# Nanobody mutations at the surface of a Bergeyella DUF465 protein

## The starting interface

The starting design was a 123-residue nanobody (VHH) modelled against a DUF465 domain-containing protein from Bergeyella porcorum. All structures and outcomes were computed rather than measured, with each mutation's effect deduced from the predicted interface.

Target sequence: MCDINTKFRLHQDKINTLRAHYPRFERIYTEYEMMEQQFSLLENSDETLALPDDFINAIALQISYLEDEIEDWLLEERD

Starting nanobody: QVQLQESGGGLVQAGSSLRLACAATGSLSSFDFLGWYRQAPGKQRGMVAIITSSGFTIYADSVKGRFTISRDNAKNTVYLQMNSLKPEDTATYYCHAAEIVEFFGSPYIRQYWGQGTQVTVSS

Co-folded model of the target and the binder:
């Protein structure tokens, strides 16, 4: 029931190529997808139980670091 | 109903190490996030460390390089190894677990807190 991740939608061909050829990139991208999916569920959750602010902020910050790393890979001259 | 129980706190000198343990009455493998938080008198509770279901770890800047979170799913226990303790680390330390549960297509968060264990670091 998770939304399709649209941040890198226009880069999917290059992402698929990087994932196939670079095990380090595959690990980074897999972790990003998992955390982004978990974060989406957190944001859409029922407000029955309050979560600590530091918890939410720490997850969001880590996702931002992974996105920055993926962007660096996408900007590199790789074939 | 999951219950969390911390242990391993105490009074130690600055520079010492302590290892906190948090035992659960259920399986830890079902939790998406496990973590440690601390609260000193007159302060708000703050995050110390989080470990995700994939094993990724996140630390507050004030403890990076000194504290290590880990878990042992076979023992249903999460640990916090605290090295190079400082008086500023004095606080009640709480174990936290959170699970994302989908119910009729809607996500819910179930979370649990331990009762806390006191860590006191004297100069």
């Amino acid at each position: 029931m998770c939304d399709i991740n649209t941040k890198f939608r226009l880069h999917q061909d290059k992402i698929n190529t990087l994932r196939a050829h670079y095990p380090r990139f595959e690990r980074i991208y897999t972790e990003y997808e998992m955390m982004e999916q978990q974060f989406s569920l957190l944001e859409n959750s029922d407000e029955t139980l309050a979560l600590p602010d530091d918890f939410i902020n720490a997850i969001a910050l880590q996702i931002s670091y992974l996105e920055d790393e993926i962007e660096d890979w996408l900007l590199e001259e790789r074939d | 109903q999951v219950q969390l129980q911390e242990s391993g706190g105490g009074l130690v000198q600055a520079g010492s190490s302590l290892r906190l343990a948090c035992a659960a009455t259920g399986s830890l493998s079902s939790f998406d996030f496990l973590g440690w938080y601390r609260q000193a008198p007159g302060k708000q509770r703050g995050m110390v460390a989080i470990i995700t279901s994939s094993g990724f770890t996140i630390y507050a800047d004030s403890v990076k390089g000194r504290f290590t979170i880990s878990r042992d799913n076979a023992k249903n226990t999460v640990y916090l190894q605290m090295n190079s303790l400082k008086p500023e680390d004095t606080a009640t330390y709480y174990c936290h677990a959170a699970e994302i549960v989908e119910f009729f297509g809607s996500p819910y968060i179930r979370q649990y807190w331990g009762q806390g264990t006191q860590v006191t670091v004297s100069s």

Numbering runs sequentially along each chain and follows no antibody scheme.

The nanobody lay across two helical stretches of the target and the segment joining them. Phe33 of CDR1 sat among target Gln38, Leu42, Phe55 and Ile59. CDR2 reached from target Glu31 and Met34 to Phe55, Ala58 and Gln62, while CDR3 covered the region from target Gln38 to Leu51. In the framework, Tyr37 and Trp113 rested against target Pro52, and the backbone of Met47 hydrogen-bonded to target Asp54.

Each trial mutated the working design, the best nanobody up to that point, and was compared with it.

## The CDR3 tip and the hydrophobic centre

Trial 1 put tyrosine in place of Gly105, a CDR3 residue with no consistent target contact. What this mutation produced was essentially unaltered predicted binding, and it was not kept. Tyrosine found no steady partner either, so its ring probably added little buried surface. Elsewhere, Ile58 slipped off target Ala58 and Pro107 off target Ser45.

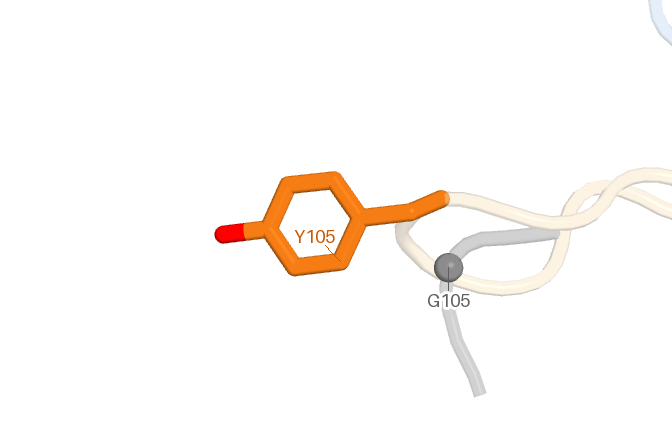
Tyrosine in place of Gly105, with no target residue near enough to draw; close-ups show old side chains in gray, new ones in orange and target residues in blue. The close-ups each come from a single predicted structure, whose polar contacts are dashed; the discussion ignores those that don't recur across predictions.

Trial 2 combined isoleucine in place of Asp32, tryptophan in place of Phe33 and leucine in place of Ile58. Asp32 had grazed target Gln38, Phe33 had occupied the central pocket, and Ile58 had touched target Ala58. In this variant, predicted binding was weaker than in the working design, which was retained. The complex could not be modelled reliably, leaving the new contacts and the responsible mutation unknown.

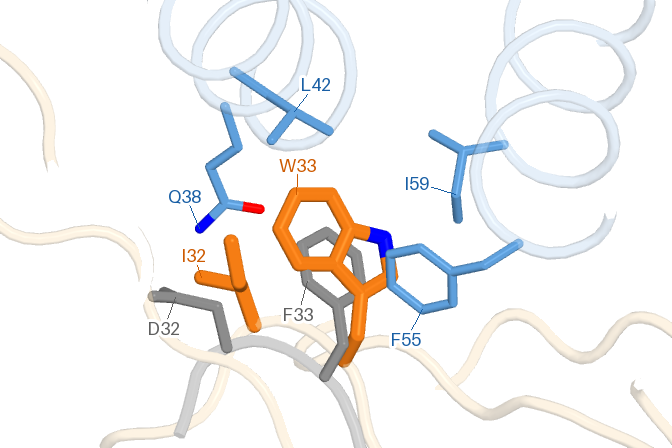
Tryptophan in place of Phe33 and isoleucine in place of Asp32, with target Gln38, Leu42, Phe55 and Ile59.

Trial 3 placed valine at position 50 in CDR2, where isoleucine had leaned against target Phe55. With valine in place, predicted binding fell, and Ile50 stayed. No dependable pose emerged. Valine is one carbon shorter, so it may have left a gap beside the target's aromatic ring.

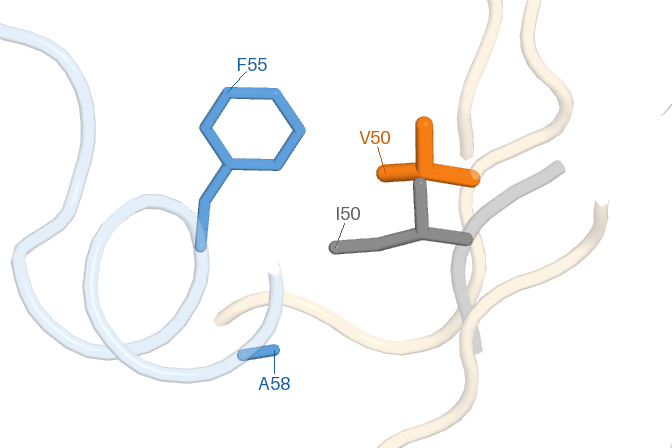
Valine in place of Ile50, with target Phe55 and Ala58.

Trial 4 introduced tryptophan in place of Phe33, threonine in place of Ile100 and phenylalanine in place of Pro107. Outside the Phe33 pocket, Ile100 had touched target Gln38, Leu41 and Leu42, and Pro107 had met Leu41, Asn44 and Ser45. These mutations, when placed in the working design, left predicted binding about where it was and were dropped. Trp33 kept the partners of phenylalanine, whereas Thr100 and Phe107 retained only target Leu41. The pocket could apparently hold a larger ring, making tryptophan alone a less likely explanation for trial 2.

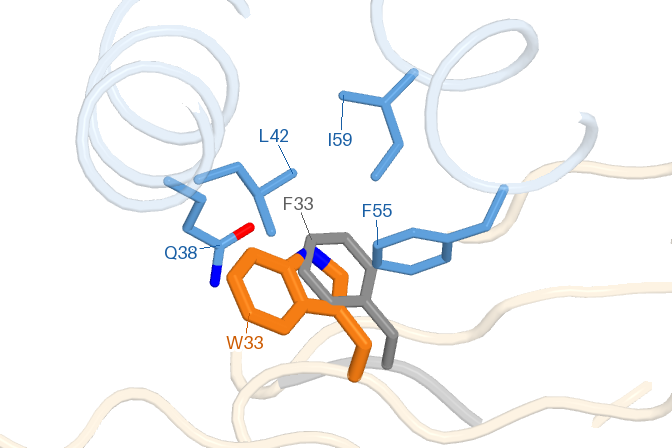
Tryptophan in place of Phe33, with target Gln38, Leu42, Phe55 and Ile59.

## The flanks around target Glu31 and Leu42

Trial 5 paired threonine in place of Ser54 with valine in place of Ile109. Ser54 had hydrogen-bonded to target Glu31 and touched Met34, while Ile109 had lain against target Leu42, Ser45 and Leu51. Relative to the working design, the pair was predicted to favor complex formation, and both mutations were carried forward. Thr54 preserved the serine's interactions, and Val109 only brushed its neighbours, now including target Glu47. These contacts did not explain the gain, although the branched threonine might have steadied CDR2.

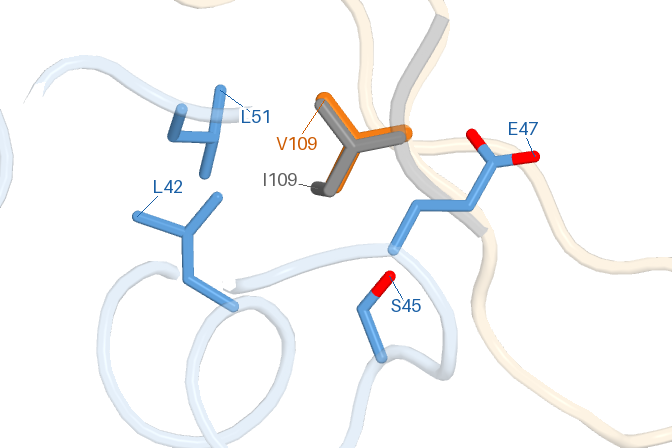
Valine in place of Ile109, with target Leu42, Ser45, Glu47 and Leu51.

Trial 6 put isoleucine in place of both Phe33, in the central pocket, and Pro107, then against target Leu41 and Asn44. What the pair produced was weaker predicted binding, and it was discarded. The nanobody's placement became uncertain. Isoleucine may have filled the pocket less well than a flat ring, but losing proline could also have loosened CDR3.

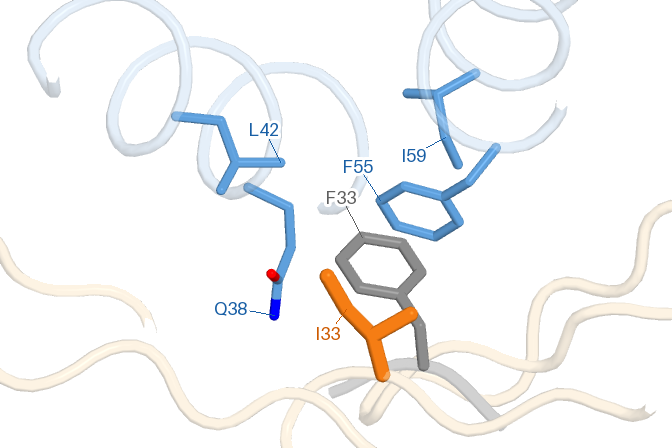
Isoleucine in place of Phe33, with target Gln38, Leu42, Phe55 and Ile59.

Trial 7 combined valine in place of Ile50, isoleucine in place of Thr52 and phenylalanine in place of Tyr108. Ile50 had contacted target Phe55, Thr52 had grazed Glu31, and Tyr108 had skimmed Ser45 and Glu47. In this variant, predicted binding was far weaker, so the working design stood. No reliable complex was obtained. Val50 had already been unfavorable alone, and removing hydroxyl groups near the target's glutamates may have added to the cost.

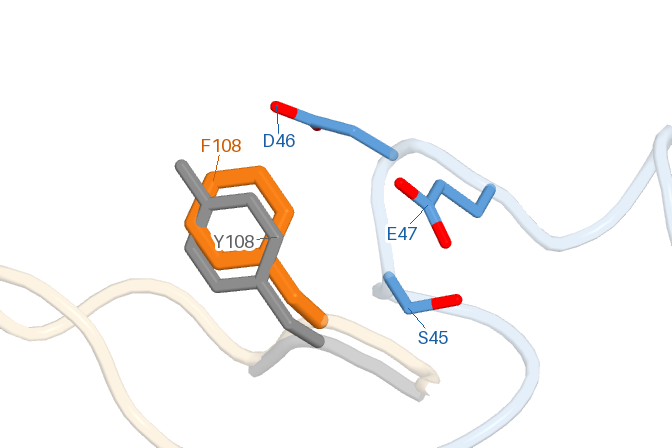
Phenylalanine in place of Tyr108, with target Ser45, Asp46 and Glu47.

Trial 8 introduced isoleucine in place of Ser53, leucine in place of Phe56 and isoleucine in place of Val109. Ser53 had lightly touched target Gln38, Phe56 had rested on Glu31 and Gln62, and Val109 had loosely bordered Leu42 and its neighbours. With these mutations in place, predicted binding stayed about level, and none was adopted. Ile53 grazed target Met34 and Gln38, Leu56 added Met35, and Ile109 recovered its original packing. Fuller hydrophobic contact at these edges seemed to offer no net benefit.

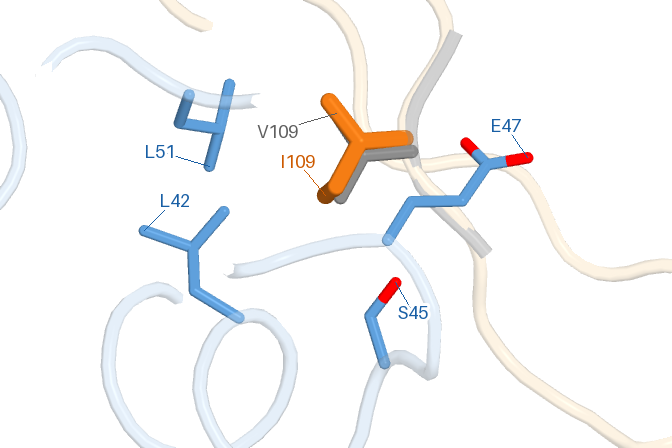
Isoleucine in place of Val109, with target Leu42, Ser45, Glu47 and Leu51.

## CDR1 and CDR2 along the helical face

Trial 9 tested valine in place of Asp32, which by then hydrogen-bonded to target Gln38. This mutation, when placed in the working design, shifted predicted binding strongly upward and was carried forward. Val32 nestled against target Met34 and Gln38. Thr52 gained a hydrogen bond to target Glu31 and close contact with Glu31 and Met34, while Phe33 lost target Leu42 and Thr54 lost Met34. Removing a negative charge that faced an acidic target, and that was costly to bury, plausibly let the loops settle more favorably.

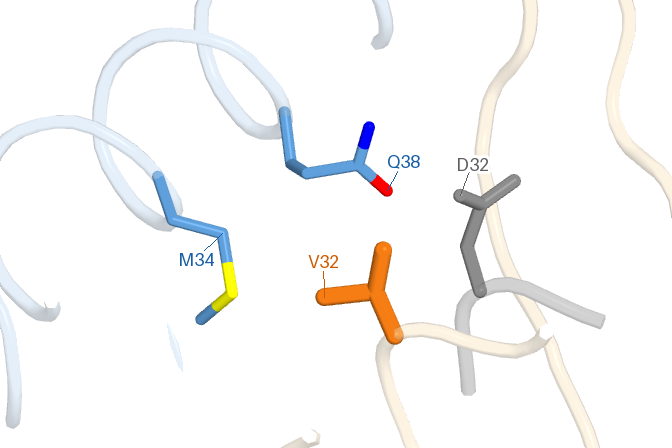
Valine in place of Asp32, with target Met34 and Gln38.

Trial 10 paired aspartate in place of Ile58, which now touched target Gln62, with arginine in place of Glu99, which grazed target Gln38. Relative to the working design, the pair was predicted to strongly disfavor complex formation and was rejected. The pose was unresolved. Aspartate may have been poorly suited to the largely nonpolar surface near target Ala58, though its effect could not be separated from the charge reversal at position 99.

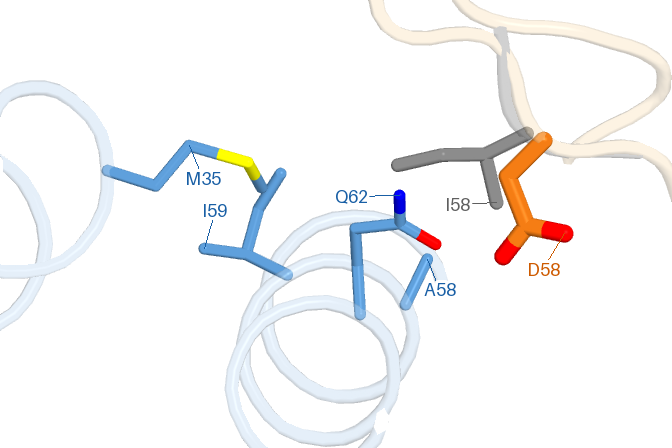
Aspartate in place of Ile58, laid onto the earlier design's pose, with target Met35, Ala58, Ile59 and Gln62.

Trial 11 put histidine in place of Thr52 and tryptophan in place of Ile100. Thr52 had engaged target Glu31 and Met34, while Ile100 had touched Leu41 and Leu42 and made a backbone hydrogen bond to Gln38. What these mutations produced was far weaker predicted binding, and neither was kept. His52 hydrogen-bonded to target Gln38 instead of Glu31. Trp100 lay against target Gln38, Leu41 and Leu42 without the backbone bond. Val32 lost its contacts and Phe33 left target Gln38, suggesting that the added bulk displaced CDR1, despite new contacts from Phe31, Thr54 and Phe56.

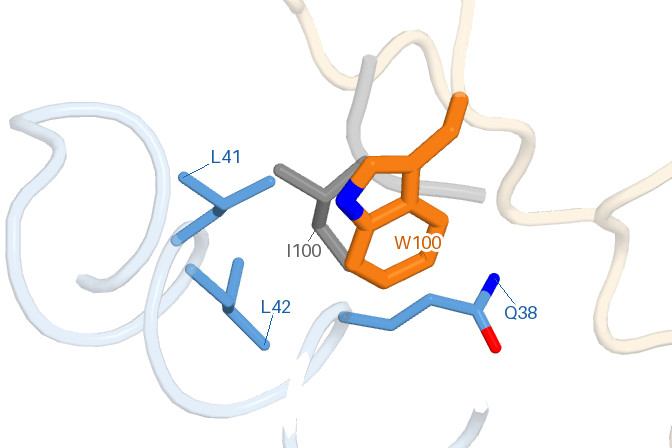
Tryptophan in place of Ile100, with target Gln38, Leu41 and Leu42.

Trial 12 combined serine in place of Thr52 with leucine in place of both Phe56 and Ile58. Thr52 had bonded to target Glu31, Phe56 now lay against Arg27, Ile28 and Glu31, and Ile58 had met Gln62. In this variant, predicted binding was far weaker than in the working design, which remained unchanged. No trustworthy pose was found. Though conservative, the mutations removed two beta-branched residues, which may have helped hold CDR2 in shape.

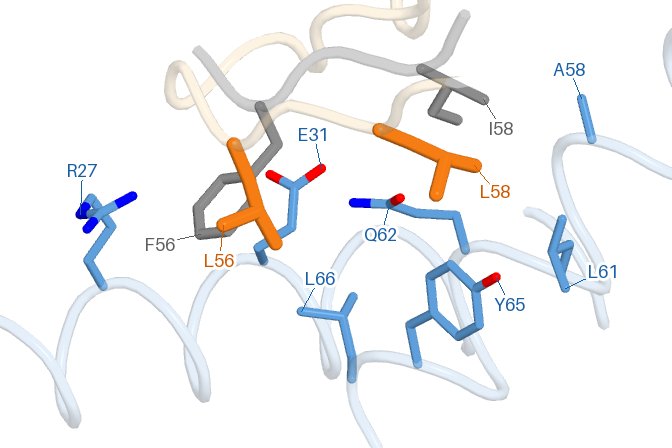
Leucine in place of Phe56 and Ile58, with target Arg27, Glu31, Ala58, Leu61, Gln62, Tyr65 and Leu66.

Trial 13 introduced isoleucine in place of Phe33, valine in place of Ile100 and phenylalanine in place of Pro107. Phe33 had sat among target Met35, Gln38, Phe55 and Ile59, with Ile100 and Pro107 covering the area around Leu41. With these mutations in place, predicted binding fell sharply, and they were set aside. The complex again lacked a reliable structure. Trial 4 had tolerated Phe107 and a smaller residue at position 100, so losing the ring at position 33 was the likeliest cause, though it was never tested alone.

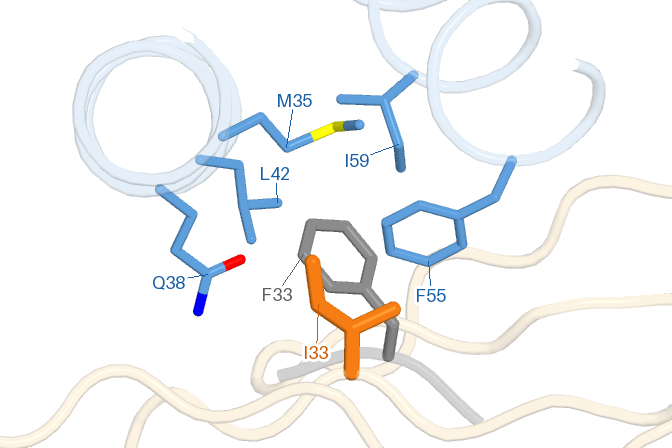
Isoleucine in place of Phe33, with target Met35, Gln38, Leu42, Phe55 and Ile59.

Trial 14 combined leucine in place of Val32, leucine in place of Phe56 and valine in place of Tyr108. Val32 had touched target Met34 and Gln38, Phe56 had covered Arg27, Ile28 and Glu31, and Tyr108 had grazed Glu47. These mutations, when placed in the working design, shifted predicted binding far downward and were not retained. Leu32 kept only target Gln38, Leu56 moved toward Met35 and Gln62, and Val108 still grazed Glu47. Thr52 lost its hold on target Glu31 and Met34. The longer Leu32 may have undone the arrangement seen in trial 9, although no mutation was isolated.

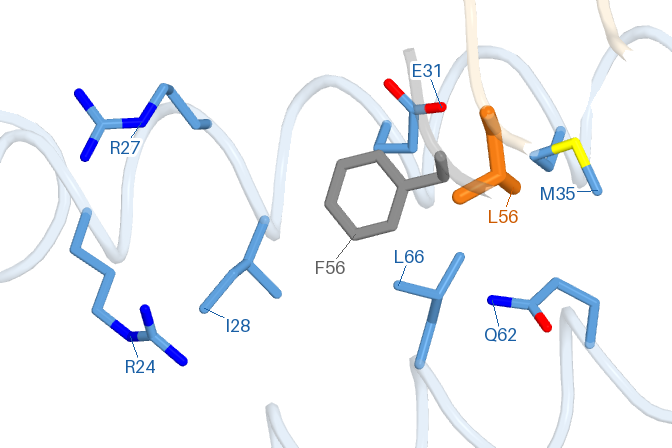
Leucine in place of Phe56, with target Arg24, Arg27, Ile28, Glu31, Met35, Gln62 and Leu66.

## The rim of the interface

Trial 15 tested glycine in place of Phe56, removing the ring that lay against target Arg27, Ile28 and Glu31. Relative to the working design, the mutation seemed to leave predicted complex formation largely unaffected, and it was not adopted. Gly56 made only glancing contact with target Glu31. Despite its several neighbours, the ring apparently contributed little overall.

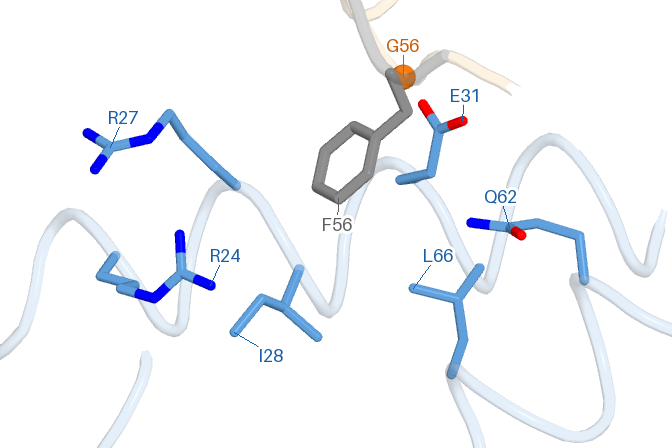
Glycine in place of Phe56, with target Arg24, Arg27, Ile28, Glu31, Gln62 and Leu66.

Trial 16 joined glycine in place of Phe56 with valine in place of Ala98 and arginine in place of Tyr108. Phe56 had the same partners as before, while Ala98 and Tyr108 had only brushed target Leu51 and Glu47, respectively. What the combination produced was tighter predicted binding, and all three mutations were carried forward. The Gly56 backbone hydrogen-bonded to target Glu31, Val98 reached Phe55, and Arg108 formed a salt bridge with Glu47. Thr52 gained target Met35, while Val32 lost Met34 and Ile100 lost its backbone bond. Since glycine alone had been neutral, the gain probably involved the added packing, the charge pairing or both.

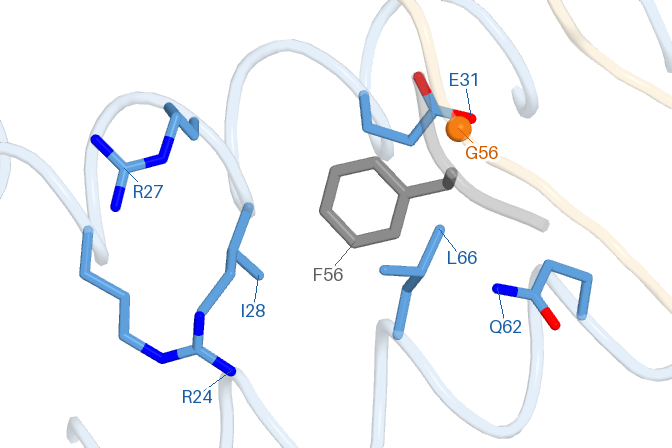
Glycine in place of Phe56, shown for the combined variant with target Arg24, Arg27, Ile28, Glu31, Gln62 and Leu66.

Trial 17 put serine in place of Val32, whose remaining partner was target Gln38. In this variant, predicted binding was about as strong as in the working design, and valine stayed. Ser32 both touched and hydrogen-bonded to target Gln38, and Ile50 gained target Ile59. This suggested that position 32 benefited more from being small and uncharged than from being hydrophobic.

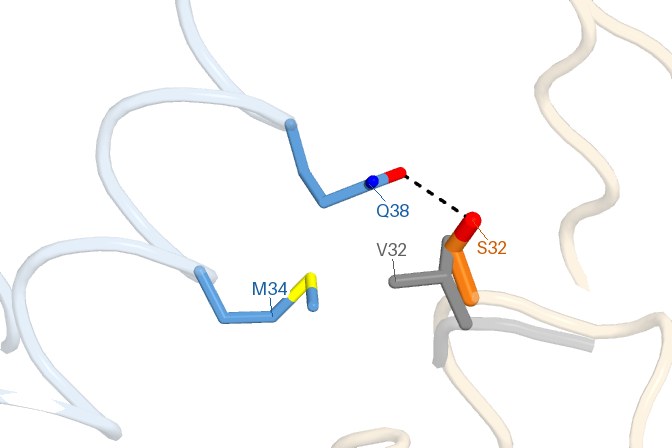
Serine in place of Val32, with target Met34 and Gln38.

Trial 18 introduced lysine in place of Ser53, serine in place of Thr57 and arginine in place of Ser106. Ser53 had grazed target Met34, Thr57 had skimmed Gln62, and Ser106 had no regular partner. With these mutations in place, predicted binding stayed roughly level, and they were not kept. Lys53 lay against target Met34, while the other two positions remained peripheral. Neither new positive charge formed a salt bridge, which may explain the lack of benefit.

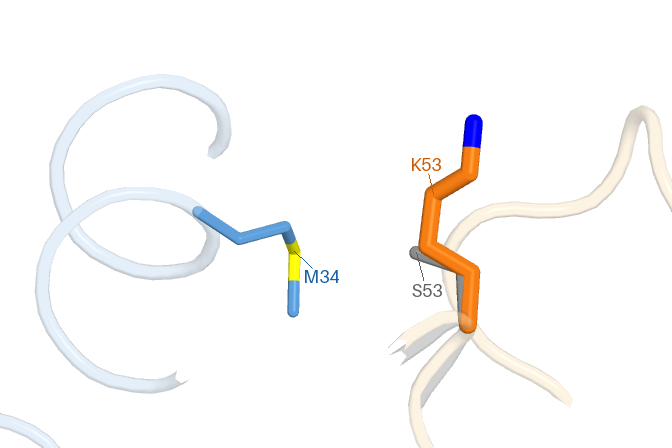
Lysine in place of Ser53, with target Met34.

## What the target favors

The best design came from trial 16 and carried Val32, Thr54, Gly56, Val98, Arg108 and Val109. Its interface was modelled with confidence, and its predicted binding was far better than the starting design's.

Final nanobody: QVQLQESGGGLVQAGSSLRLACAATGSLSSFVFLGWYRQAPGKQRGMVAIITSTGGTIYADSVKGRFTISRDNAKNTVYLQMNSLKPEDTATYYCHAVEIVEFFGSPRVRQYWGQGTQVTVSS

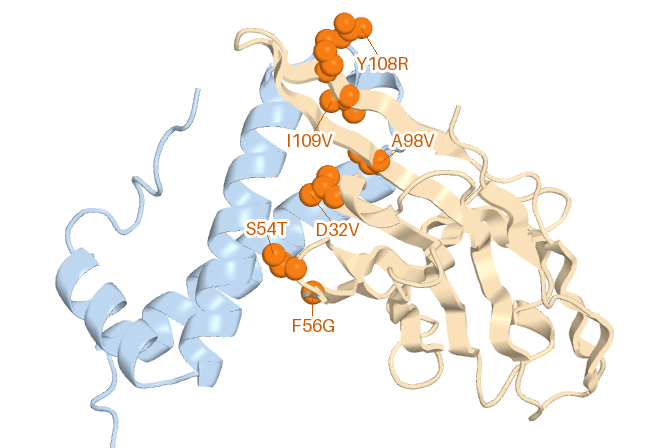
The final complex, with the target in pale blue, the nanobody in pale orange and side chains that differ from the start as orange spheres.

The predictions favored a hydrophobic centre over target Phe55 and Ile59, built from an aromatic residue at nanobody position 33 and isoleucine at position 50, with Val98 alongside. Ile100, Pro107 and Val109 covered the patch around target Leu41 and Leu42 and tolerated some substitution. Framework contacts with target Pro52 and Asp54 persisted but were not tested.

On the flanks, the predictions favored specific partners for the target's glutamates: Thr52, Thr54 and the Gly56 backbone for Glu31, and Arg108 for Glu47. The clearest single gain came at position 32, which suited a small, uncharged side chain such as valine or serine.

The predictions argued against aspartate at position 32 and against shortening Ile50. They also disfavored isoleucine at position 33 and replacement of Thr52 or Ile58, although that evidence came only from combined mutations. Bulk or positive charge at the CDR3 tip, with no target partner in reach, brought no predicted gain.